# An antibody Fv against a cytokinin riboside 5'-monophosphate phosphoribohydrolase

An arginine near the end of a helix, just before a glycine-containing loop, marked this site on cytokinin riboside 5'-monophosphate phosphoribohydrolase from Rhodospirillaceae. The binder was an antibody Fv, with its heavy chain (HC) and light chain (LC) each numbered sequentially. All structures and outcomes here were computed, not measured, with designs judged at their predicted interface.

Target sequence: MENYFTVCIFCGSSEGYRPSYCSAAEQLGTVLGRSGIDIIYGGGRTGLMGKVADAALAAGARVTGVIPTFLKKTEIAHQNLSELIVTDCMHTRKRIMYDRANLFVSLPGGVGTLDETVEVMAWVQLNIFRKKIILLNIESYWEPFVDLIRHSYDEGFSKEENMSIITLVESIDSLLKIINESRLVHNP

Starting design: VH: EVQLVESGGGLVQPGGSLRLSCVASGFTFGDYVMNWVRQAPGKGLEWLSYIGRDSGITYYADSVKGRFTISRDNAKNSMYLQMNSLRAEDTAVYYCVRWAVLRGGTYFQRRADSWGQGTLVTVSS VL: DIVMTQSPLSLPVTPGEPASISCRSSQSLHEFLVIYLDWYLQKPGQSPQLLIYLASFRFSGVPDRFSGSGSGTDFTLKISRVEAEDVGVYYCMQDATPITFGQGTRLEIK

A model of the two together, with the target as the first chain:
């Protein structure tokens, strides 16, 4: 389809402590939906997950959620999505999310967000696909993670050419520029 | 060629109901956000409602919330506006409007690019 | 709601001469490098048609005598040389929040 571009969002099932997390999630969902970008995400209604999904839907996006049966109560499966895919395990959840996405954006989140972020990084490093991975650095949330990744490279566990696997952006403006550049390549 | 054809307008008494239809052709209807806009005689434009590409996602202007219901049937290339509890101030030409993603420089945005010819609703006793 | 204010409301022009229409919003329409302001023309007896979107981009098929400019809260539509087919009512529209239109500017030939 000529006008379709799908972004996968990784983010927390909680709101975190800083109001800027929720406001950025809402702004991101709104901006992507208004731009004609569709979203795939974890399918929950809680935390940043719900904020992104609700804002994107309100802005005209199709939003696909992918949630395993055992997380439906914990993340409170979203009832009003364009599509909700229920899976039997986390591996199937993540595979569907990764396969359908043209690129990935990580917002603040816990271990589940880190798991997803690192897994797609590993897949890019292994040349399984060449999709962009963007970290939205709200109030420096991702700095400790970037420091850890750099440390692993400095200590000889990763090659220098792998330092470009992730892109850290400080604003939704910068994020949207990268997404639109990727979209132009995908839909010239 | 993109075509949007409204129908179902007419004369109705205050408190009555009407159902407007918009039939689309010349494009893949299910790929587009659709809208209703009205224009009272001799007056400006008022945005009423929109429906996302999936029928469960709807929004309404405060002036019609609770009285009007937008819906769509993508298999029939059709959008509908169910209007209940009609009032004299609802007298207007009602337009079906398509929102398409248009490119502006390096950005893409949904814009109202195609309008139907309108259907007249008159609410009077 | 964002209030959109157009001026003038009536604009008589001589064919071949330029015309300019102003639109002001009650708050900024500029978010994330995107400007949520469009211009429409409603010719006599017709439905509205899109002219300019995102403040400055001409829609397909719109003659290059039409141009849009502005940012923030102040926007302008210009017609470099008015032709007879340009008669009608011009509306600005914003969709940064619930969609609203300006009151319209009626362009007429003197």
């Amino acid at each position: 389809m000529e006008n379709y571009f799908t972004v996968c969002i990784f983010c927390g099932s909680s709101e975190g402590y800083r109001p800027s997390y929720c406001s950025a999630a809402e702004q991101l969902g709104t901006v992507l939906g208004r731009s004609g970008i569709d979203i795939i995400y974890g399918g929950g209604r809680t935390g940043l997950m719900g904020k992104v999904a609700d804002a994107a839907l309100a802005a005209g996006a199709r939003v696909t959620g992918v949630i395993p049966t055992f997380l439906k109560k914990t993340e409170i499966a979203h009832q009003n999505l364009s599509e909700l895919i229920v899976t039997d395990c986390m591996h199937t959840r993540k595979r569907i999310m990764y396969d359908r996405a043209n690129l990935f954006v990580s917002l603040p989140g816990g271990v589940g967000t880190l798991d997803e972020t690192v897994e797609v990084m590993a897949w890019v490093q292994l040349n399984i696909f060449r999709k962009k991975i963007i970290l939205l650095n709200i109030e420096s949330y991702w700095e400790p993670f970037v420091d850890l990744i750099r440390h692993s490279y400095d200590e000889g566990f990763s090659k220098e050419e792998n330092m470009s696997i992730i892109t850290l952006v400080e604003s939704i403006d910068s994020l949207l520029k990268i997404i639109n550049e990727s979209r132009l390549v995908h839909n010239p | 060629e993109v075509q949007l054809v409204e129908s179902g307008g007419g004369l109705v008494q205050p408190g009555g109901s009407l159902r407007l239809s918009c039939v689309a052709s010349g494009f893949t209807f299910g790929d587009y956000v659709m809208n209703w806009v009205r224009q009272a005689p001799g007056k400006g434009l008022e945005w009423l409602s929109y429906i996302g590409r999936d029928s469960g996602i709807t929004y309404y202007a405060d002036s019609v919330k609770g009285r009007f219901t937008i819906s769509r049937d993508n298999a029939k290339n059709s959008m509908y506006l169910q209007m209940n509890s009609l009032r004299a101030e609802d007298t207007a030409v009602y337009y079906c409007v398509r929102w398409a993603v248009l490119r502006g420089g390096t950005y893409f945005q949904r814009r109202a690019d195609s309008w139907g010819q309108g259907t007249l609703v008159t609410v009077s006793s | 709601d964002i209030v959109m204010t157009q001026s003038p409301l009536s604009l008589p022009v001589t064919p071949g001469e330029p015309a300019s229409i102003s639109c002001r919003s009650s708050q900024s329409l500029h978010e994330f490098l995107v400007i949520y302001l469009d211009w429409y023309l409603q010719k006599p007896g017709q439905s509205p048609q899109l002219l300019i979107y995102l403040a400055s981009f001409r829609f397909s098929g719109v003659p290059d005598r039409f141009s849009g400019s502005g940012s923030g809260t102040d926007f302008t539509l210009k017609i470099s040389r008015v032709e007879a087919e340009d008669v009608g009512v011009y509306y600005c529209m914003q969709d940064a929040t619930p969609i609203t239109f300006g009151q319209g500017t009626r362009l007429e030939i003197k």

Each mutant was compared with the parent, the best design up to that point. Binder residues carry HC or LC, and all others belong to the target.

## The heavy-chain loops and their light-chain neighbours

The first mutant changed HC serine 55 to proline in CDR-H2. The starting design had no reliable placement on the target, so the serine had no known partner. The predicted effect was strongly positive, and this mutant became the parent. The proline made no consistent contact, but it may have helped by stiffening the loop.

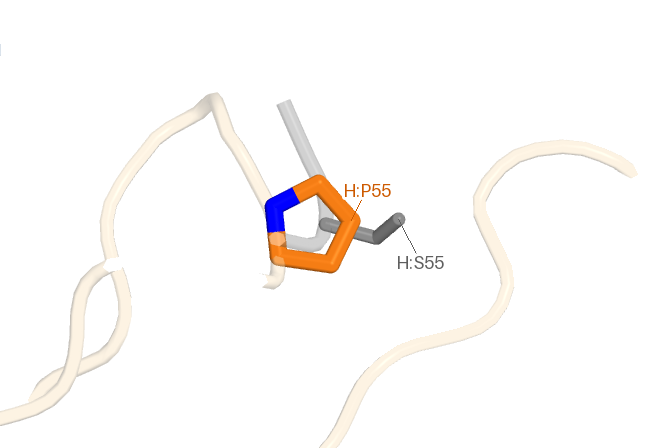
HC serine 55 to proline, with no target residue near enough to draw; close-ups show old side chains in gray, new ones in orange and target residues in blue. The close-ups each come from a single predicted structure, whose polar contacts are dashed; a bond that most other predictions lack is treated as absent in the text.

Next came HC tyrosine 32 to histidine and HC glutamine 109 to asparagine. The tyrosine had rested against Glu2, and the glutamine had hydrogen-bonded to Ser35. The pair ranked far worse and could not be placed with confidence. A shorter amide may have fallen short of Ser35, though either swap could have been responsible.

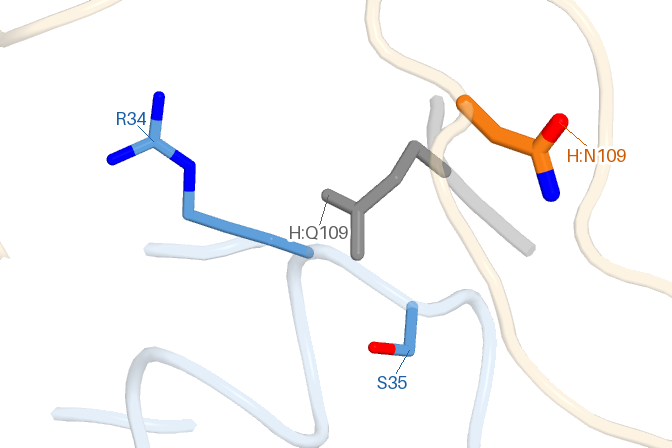
HC glutamine 109 to asparagine, overlaid on the parent's pose, beside Arg34 and Ser35.

HC tyrosine 59 to tryptophan was combined with HC arginine 103 to phenylalanine. The tyrosine had lain against Ala58, while the arginine only grazed Leu184. This mutant ranked worse. The phenylalanine settled against Leu184 and LC Phe32 reached Asp173, but the tryptophan found no lasting partner. Losing Ala58 may have outweighed those gains.

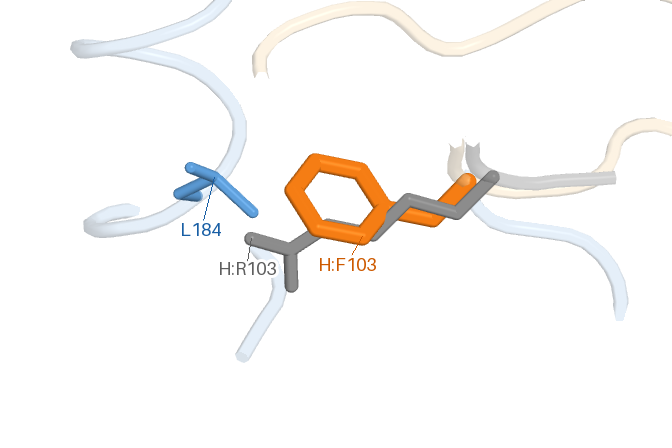
HC arginine 103 to phenylalanine, with Leu184.

LC alanine 96 to valine altered a CDR-L3 residue that brushed Arg34. The predicted effect was strongly negative, leaving no dependable pose. A branched side chain may have crowded the arginine or distorted the loop.

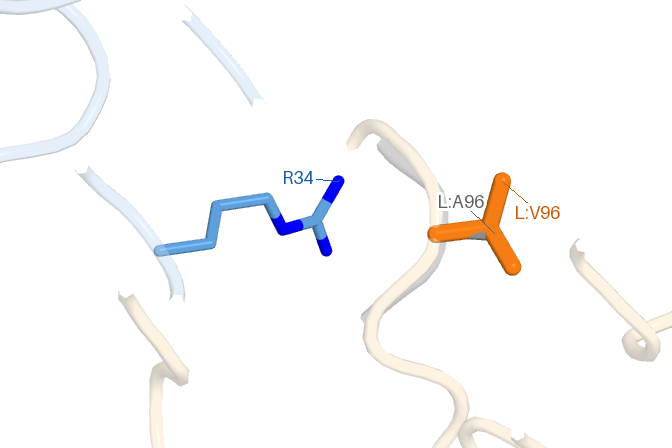
LC alanine 96 to valine, overlaid on the parent's pose, near Arg34.

## CDR-H3 and the surrounding contacts

HC tyrosine 107 to phenylalanine removed the hydroxyl from a ring lying against Leu176 and Asn180. The ranking scarcely moved, and the parent stayed. The new ring kept only Leu176, while HC Tyr50 gained a hydrogen bond to the Gly60 backbone. The hydroxyl appeared dispensable.

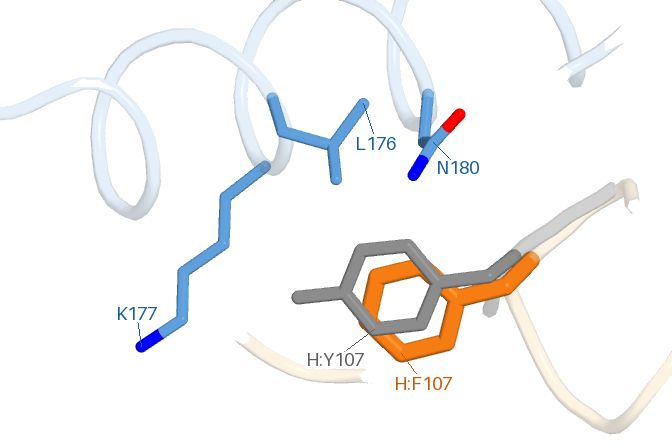
HC tyrosine 107 to phenylalanine, with Leu176, Lys177 and Asn180.

Another mutant paired HC threonine 106 to valine with HC arginine 110 to lysine. The threonine had skimmed Asn180. The arginine had leaned on Gly60 and hydrogen-bonded to the backbones of Gly33 and Gly60, with its own backbone bonded to that of Arg34. The predicted effect was negative. Lysine kept those bonds but shifted its packing to Gly36, and valine still only skimmed Asn180. Elsewhere, HC Gly30 and HC Asp31 lost their links to Arg62, which may have mattered more.

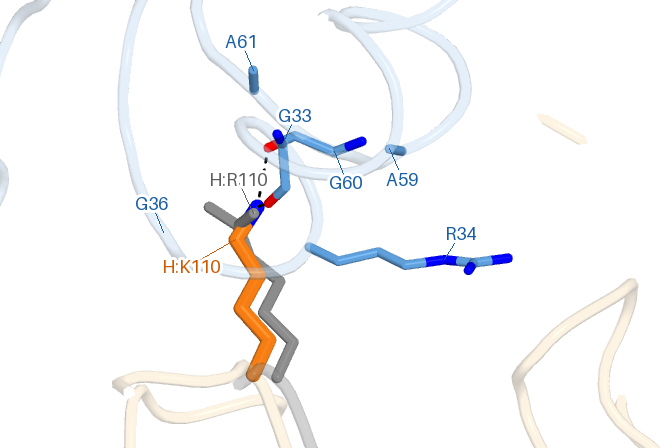
HC arginine 110 to lysine, with Gly33, Arg34, Gly36 and Gly60.

HC aspartate 54 to glycine came with LC tyrosine 36 to tryptophan. The aspartate had hydrogen-bonded to Ser82, and the tyrosine had flanked Arg34. Together they ranked far worse, with no trustworthy placement. Glycine may have loosened CDR-H2 while removing a polar contact, or tryptophan may have been too large beside Arg34.

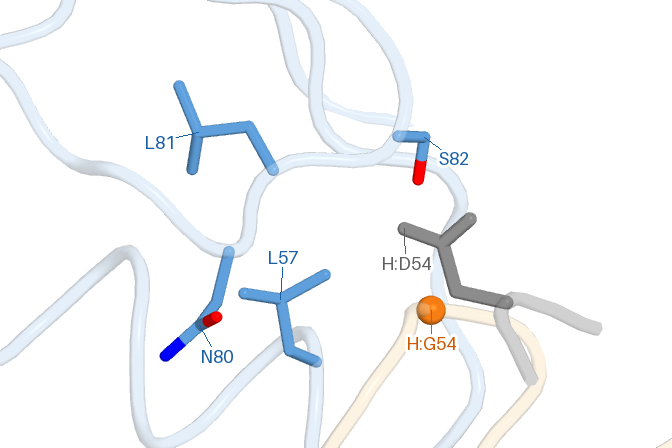
HC aspartate 54 to glycine, with Leu57, Asn80, Leu81 and Ser82.

HC phenylalanine 108 to tyrosine added a hydroxyl to a ring nestled against Arg183 and Leu184. It ranked far worse, and the pose became uncertain. The hydroxyl may have been awkward to accommodate, but no contacts were available to show why.

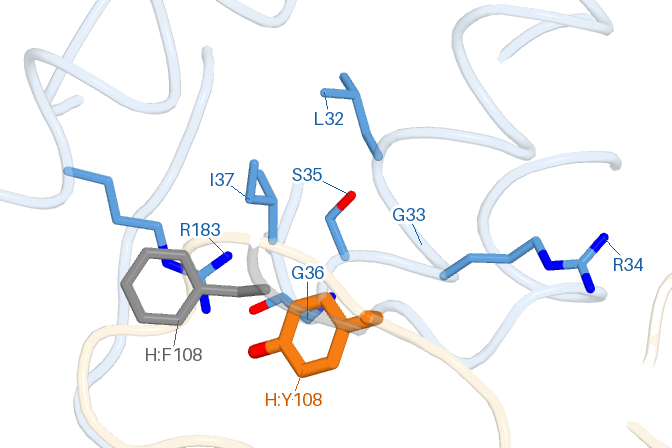
HC phenylalanine 108 to tyrosine, overlaid on the parent's pose, with Arg34, Ser35, Gly36 and Arg183.

HC threonine 106 to glutamate and HC arginine 110 to tryptophan revisited the light touch on Asn180 and the contacts with Gly33, Arg34 and Gly60. The predicted effect was positive, and both swaps entered the parent. The glutamate formed a backbone hydrogen bond with Asn180. The tryptophan gave up Gly60 but kept the bonds to Gly33 and Arg34 and lay against Arg34 and Gly36. Contacts with Glu2 disappeared. An indole can both donate a hydrogen bond and cover a flat surface, which plausibly suited this patch, although neither swap was tested alone.

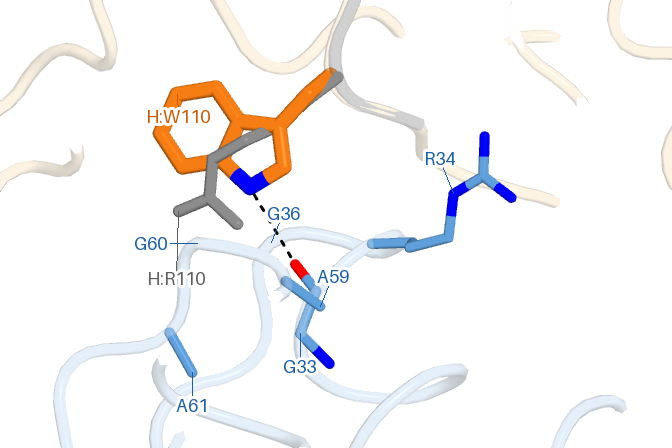
HC arginine 110 to tryptophan, with Gly33, Arg34, Gly36 and Gly60.

## Around Arg34, Arg62 and the C-terminal helix

HC valine 33 to threonine and LC tyrosine 36 to histidine changed residues that grazed Gly60 and flanked Arg34, respectively. The predicted effect was neutral, so neither was kept. Both contacts survived, and LC Glu31 moved against Arg34 as LC Asp95 lost its salt bridge there. A smaller ring seemed tolerable beside the arginine.

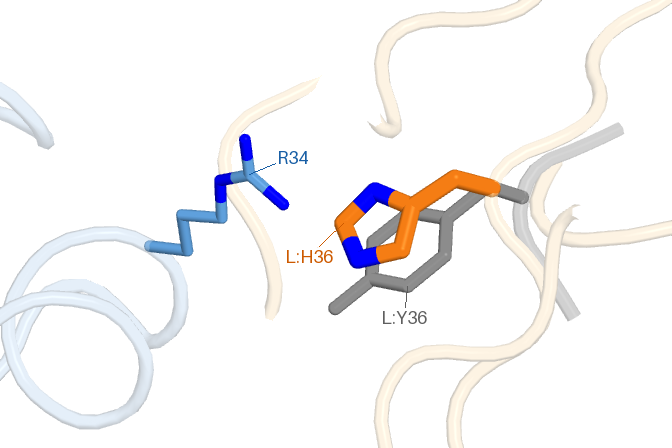
LC tyrosine 36 to histidine, next to Arg34.

HC arginine 103 to isoleucine accompanied HC phenylalanine 108 to glutamate. Both old residues had rested on Leu184, and the phenylalanine also on Arg183. The mutant ranked far worse. Glutamate formed a salt bridge with Arg183, but neither new residue held Leu184. An exposed charge pair was probably poor compensation for uncovering a hydrophobic side chain.

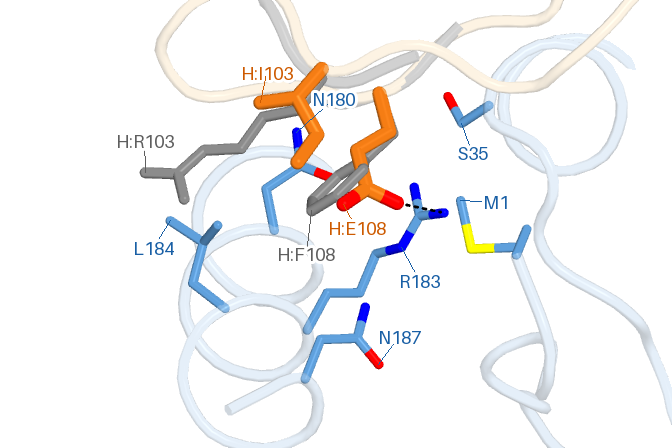
HC phenylalanine 108 to glutamate and HC arginine 103 to isoleucine, with Asn180, Arg183 and Leu184.

HC glycine 30 to lysine was tried with HC tryptophan 110 to methionine. The glycine backbone had hydrogen-bonded to Arg62, and the tryptophan had engaged Gly33, Arg34 and Gly36. Here the predicted effect was negative. Lysine only brushed Arg62, while methionine lost the Gly33 bond and the packing against Arg34. The salt bridges from HC Asp31 to Arg62 and LC Asp95 to Arg34 also went, though HC Asp54 gained one to Arg62. Methionine's lack of a side-chain donor, or lysine's charge near Arg62, could explain the decline.

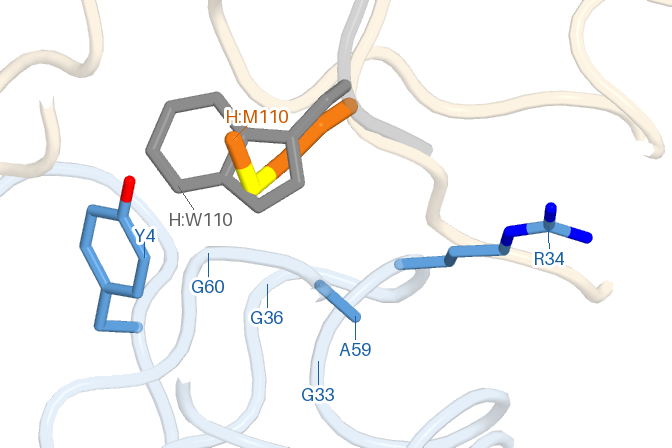
HC tryptophan 110 to methionine, with Gly33, Arg34 and Gly36.

HC aspartate 31 to tryptophan and HC arginine 53 to asparagine removed salt bridges to Arg62 and Asp38, respectively. The arginine had also bonded to the Gly60 backbone and lain against Arg62 despite their like charges. This pair ranked far worse and had no credible pose. The complementary charges probably helped orient the Fv, though their separate roles remained unresolved.

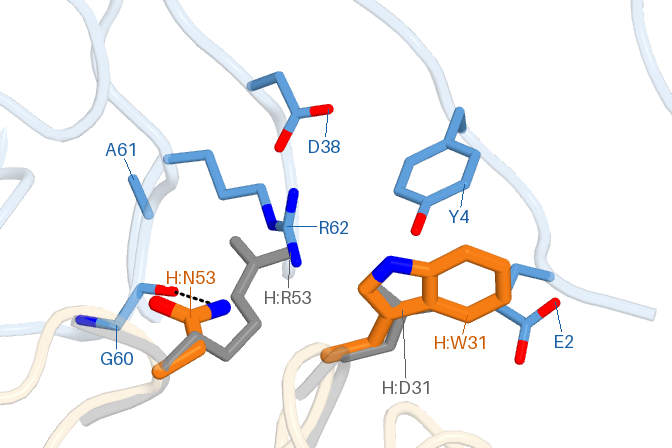
HC arginine 53 to asparagine and HC aspartate 31 to tryptophan, with Asp38, Gly60 and Arg62.

HC phenylalanine 108 to tyrosine, at the Arg183 and Leu184 contact, returned on the newer parent with LC aspartate 95 to serine. The aspartate had held Arg34 through a salt bridge and a backbone hydrogen bond. The combination ranked worse. Tyrosine kept the packing and bonded to the Asn187 backbone, while serine only grazed Arg34. The ring could therefore fit in this setting, and either its hydroxyl or the weakened hold on Arg34 may have caused the drop.

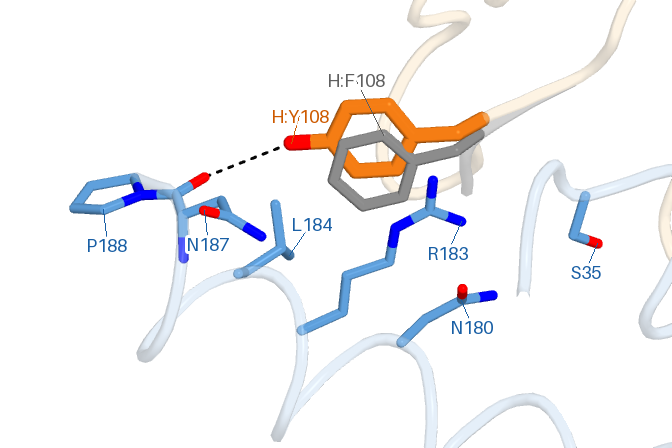
HC phenylalanine 108 to tyrosine, with Arg183, Leu184 and Asn187.

HC tyrosine 107 to asparagine was joined by LC phenylalanine 32 to tyrosine. In this parent, the tyrosine made only glancing contact with Asn180, and the phenylalanine sat against Gln27, Val31 and Ile172. The mutant ranked better and became the parent. Asparagine hydrogen-bonded to Asn180, while the new tyrosine kept its packing and bonded to Gln27. Matching polar groups to target amides probably helped, though the credit could not be divided.

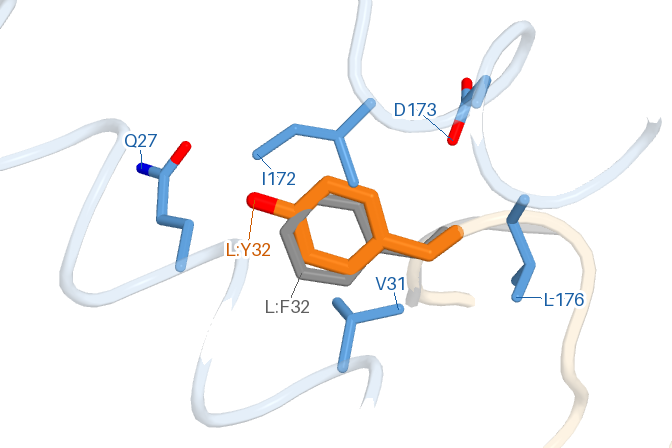
LC phenylalanine 32 to tyrosine, with Gln27, Val31 and Ile172.

## What the target wanted

That last mutant was the best overall, carrying HC Pro55, HC Glu106, HC Asn107, HC Trp110 and LC Tyr32. It ranked far better than the start, with moderate confidence in its predicted interface.

Final design: VH: EVQLVESGGGLVQPGGSLRLSCVASGFTFGDYVMNWVRQAPGKGLEWLSYIGRDPGITYYADSVKGRFTISRDNAKNSMYLQMNSLRAEDTAVYYCVRWAVLRGGENFQWRADSWGQGTLVTVSS VL: DIVMTQSPLSLPVTPGEPASISCRSSQSLHEYLVIYLDWYLQKPGQSPQLLIYLASFRFSGVPDRFSGSGSGTDFTLKISRVEAEDVGVYYCMQDATPITFGQGTRLEIK

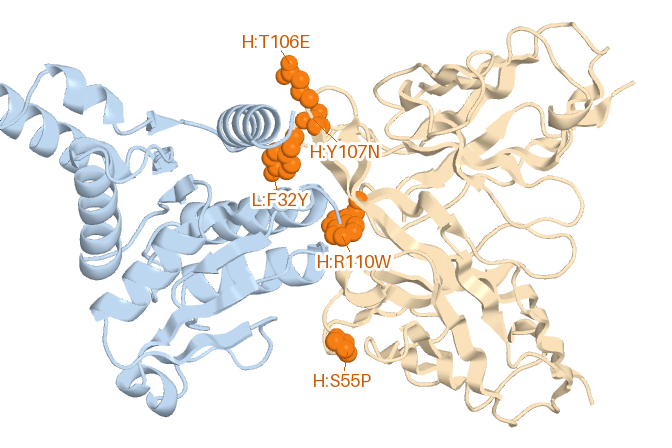
The final complex, with the target in pale blue, the binder in pale orange and side chains changed from the start as orange spheres.

The predictions favored surrounding Arg34 with a hydrogen-bonding aromatic at HC 110, a modest ring at LC 36, aspartate at LC 95 and a small residue at LC 96. Nearby, HC Gln109 reached Ser35. They also favored HC Asp31 opposite Arg62, HC Arg53 opposite Asp38 and HC Asp54 at Ser82, with proline at HC 55. On the helices, they favored HC Phe108 against Arg183 and Leu184, polar partners for Asn180 at HC 106 and HC 107, and LC Tyr32 spanning Gln27, Val31 and Ile172.

The clearest swaps to avoid were valine at LC 96 and tyrosine at HC 108. Evidence from paired swaps also argued against uncovering Leu184, replacing HC Trp110 with methionine, or removing the charges facing Asp38 and Arg62.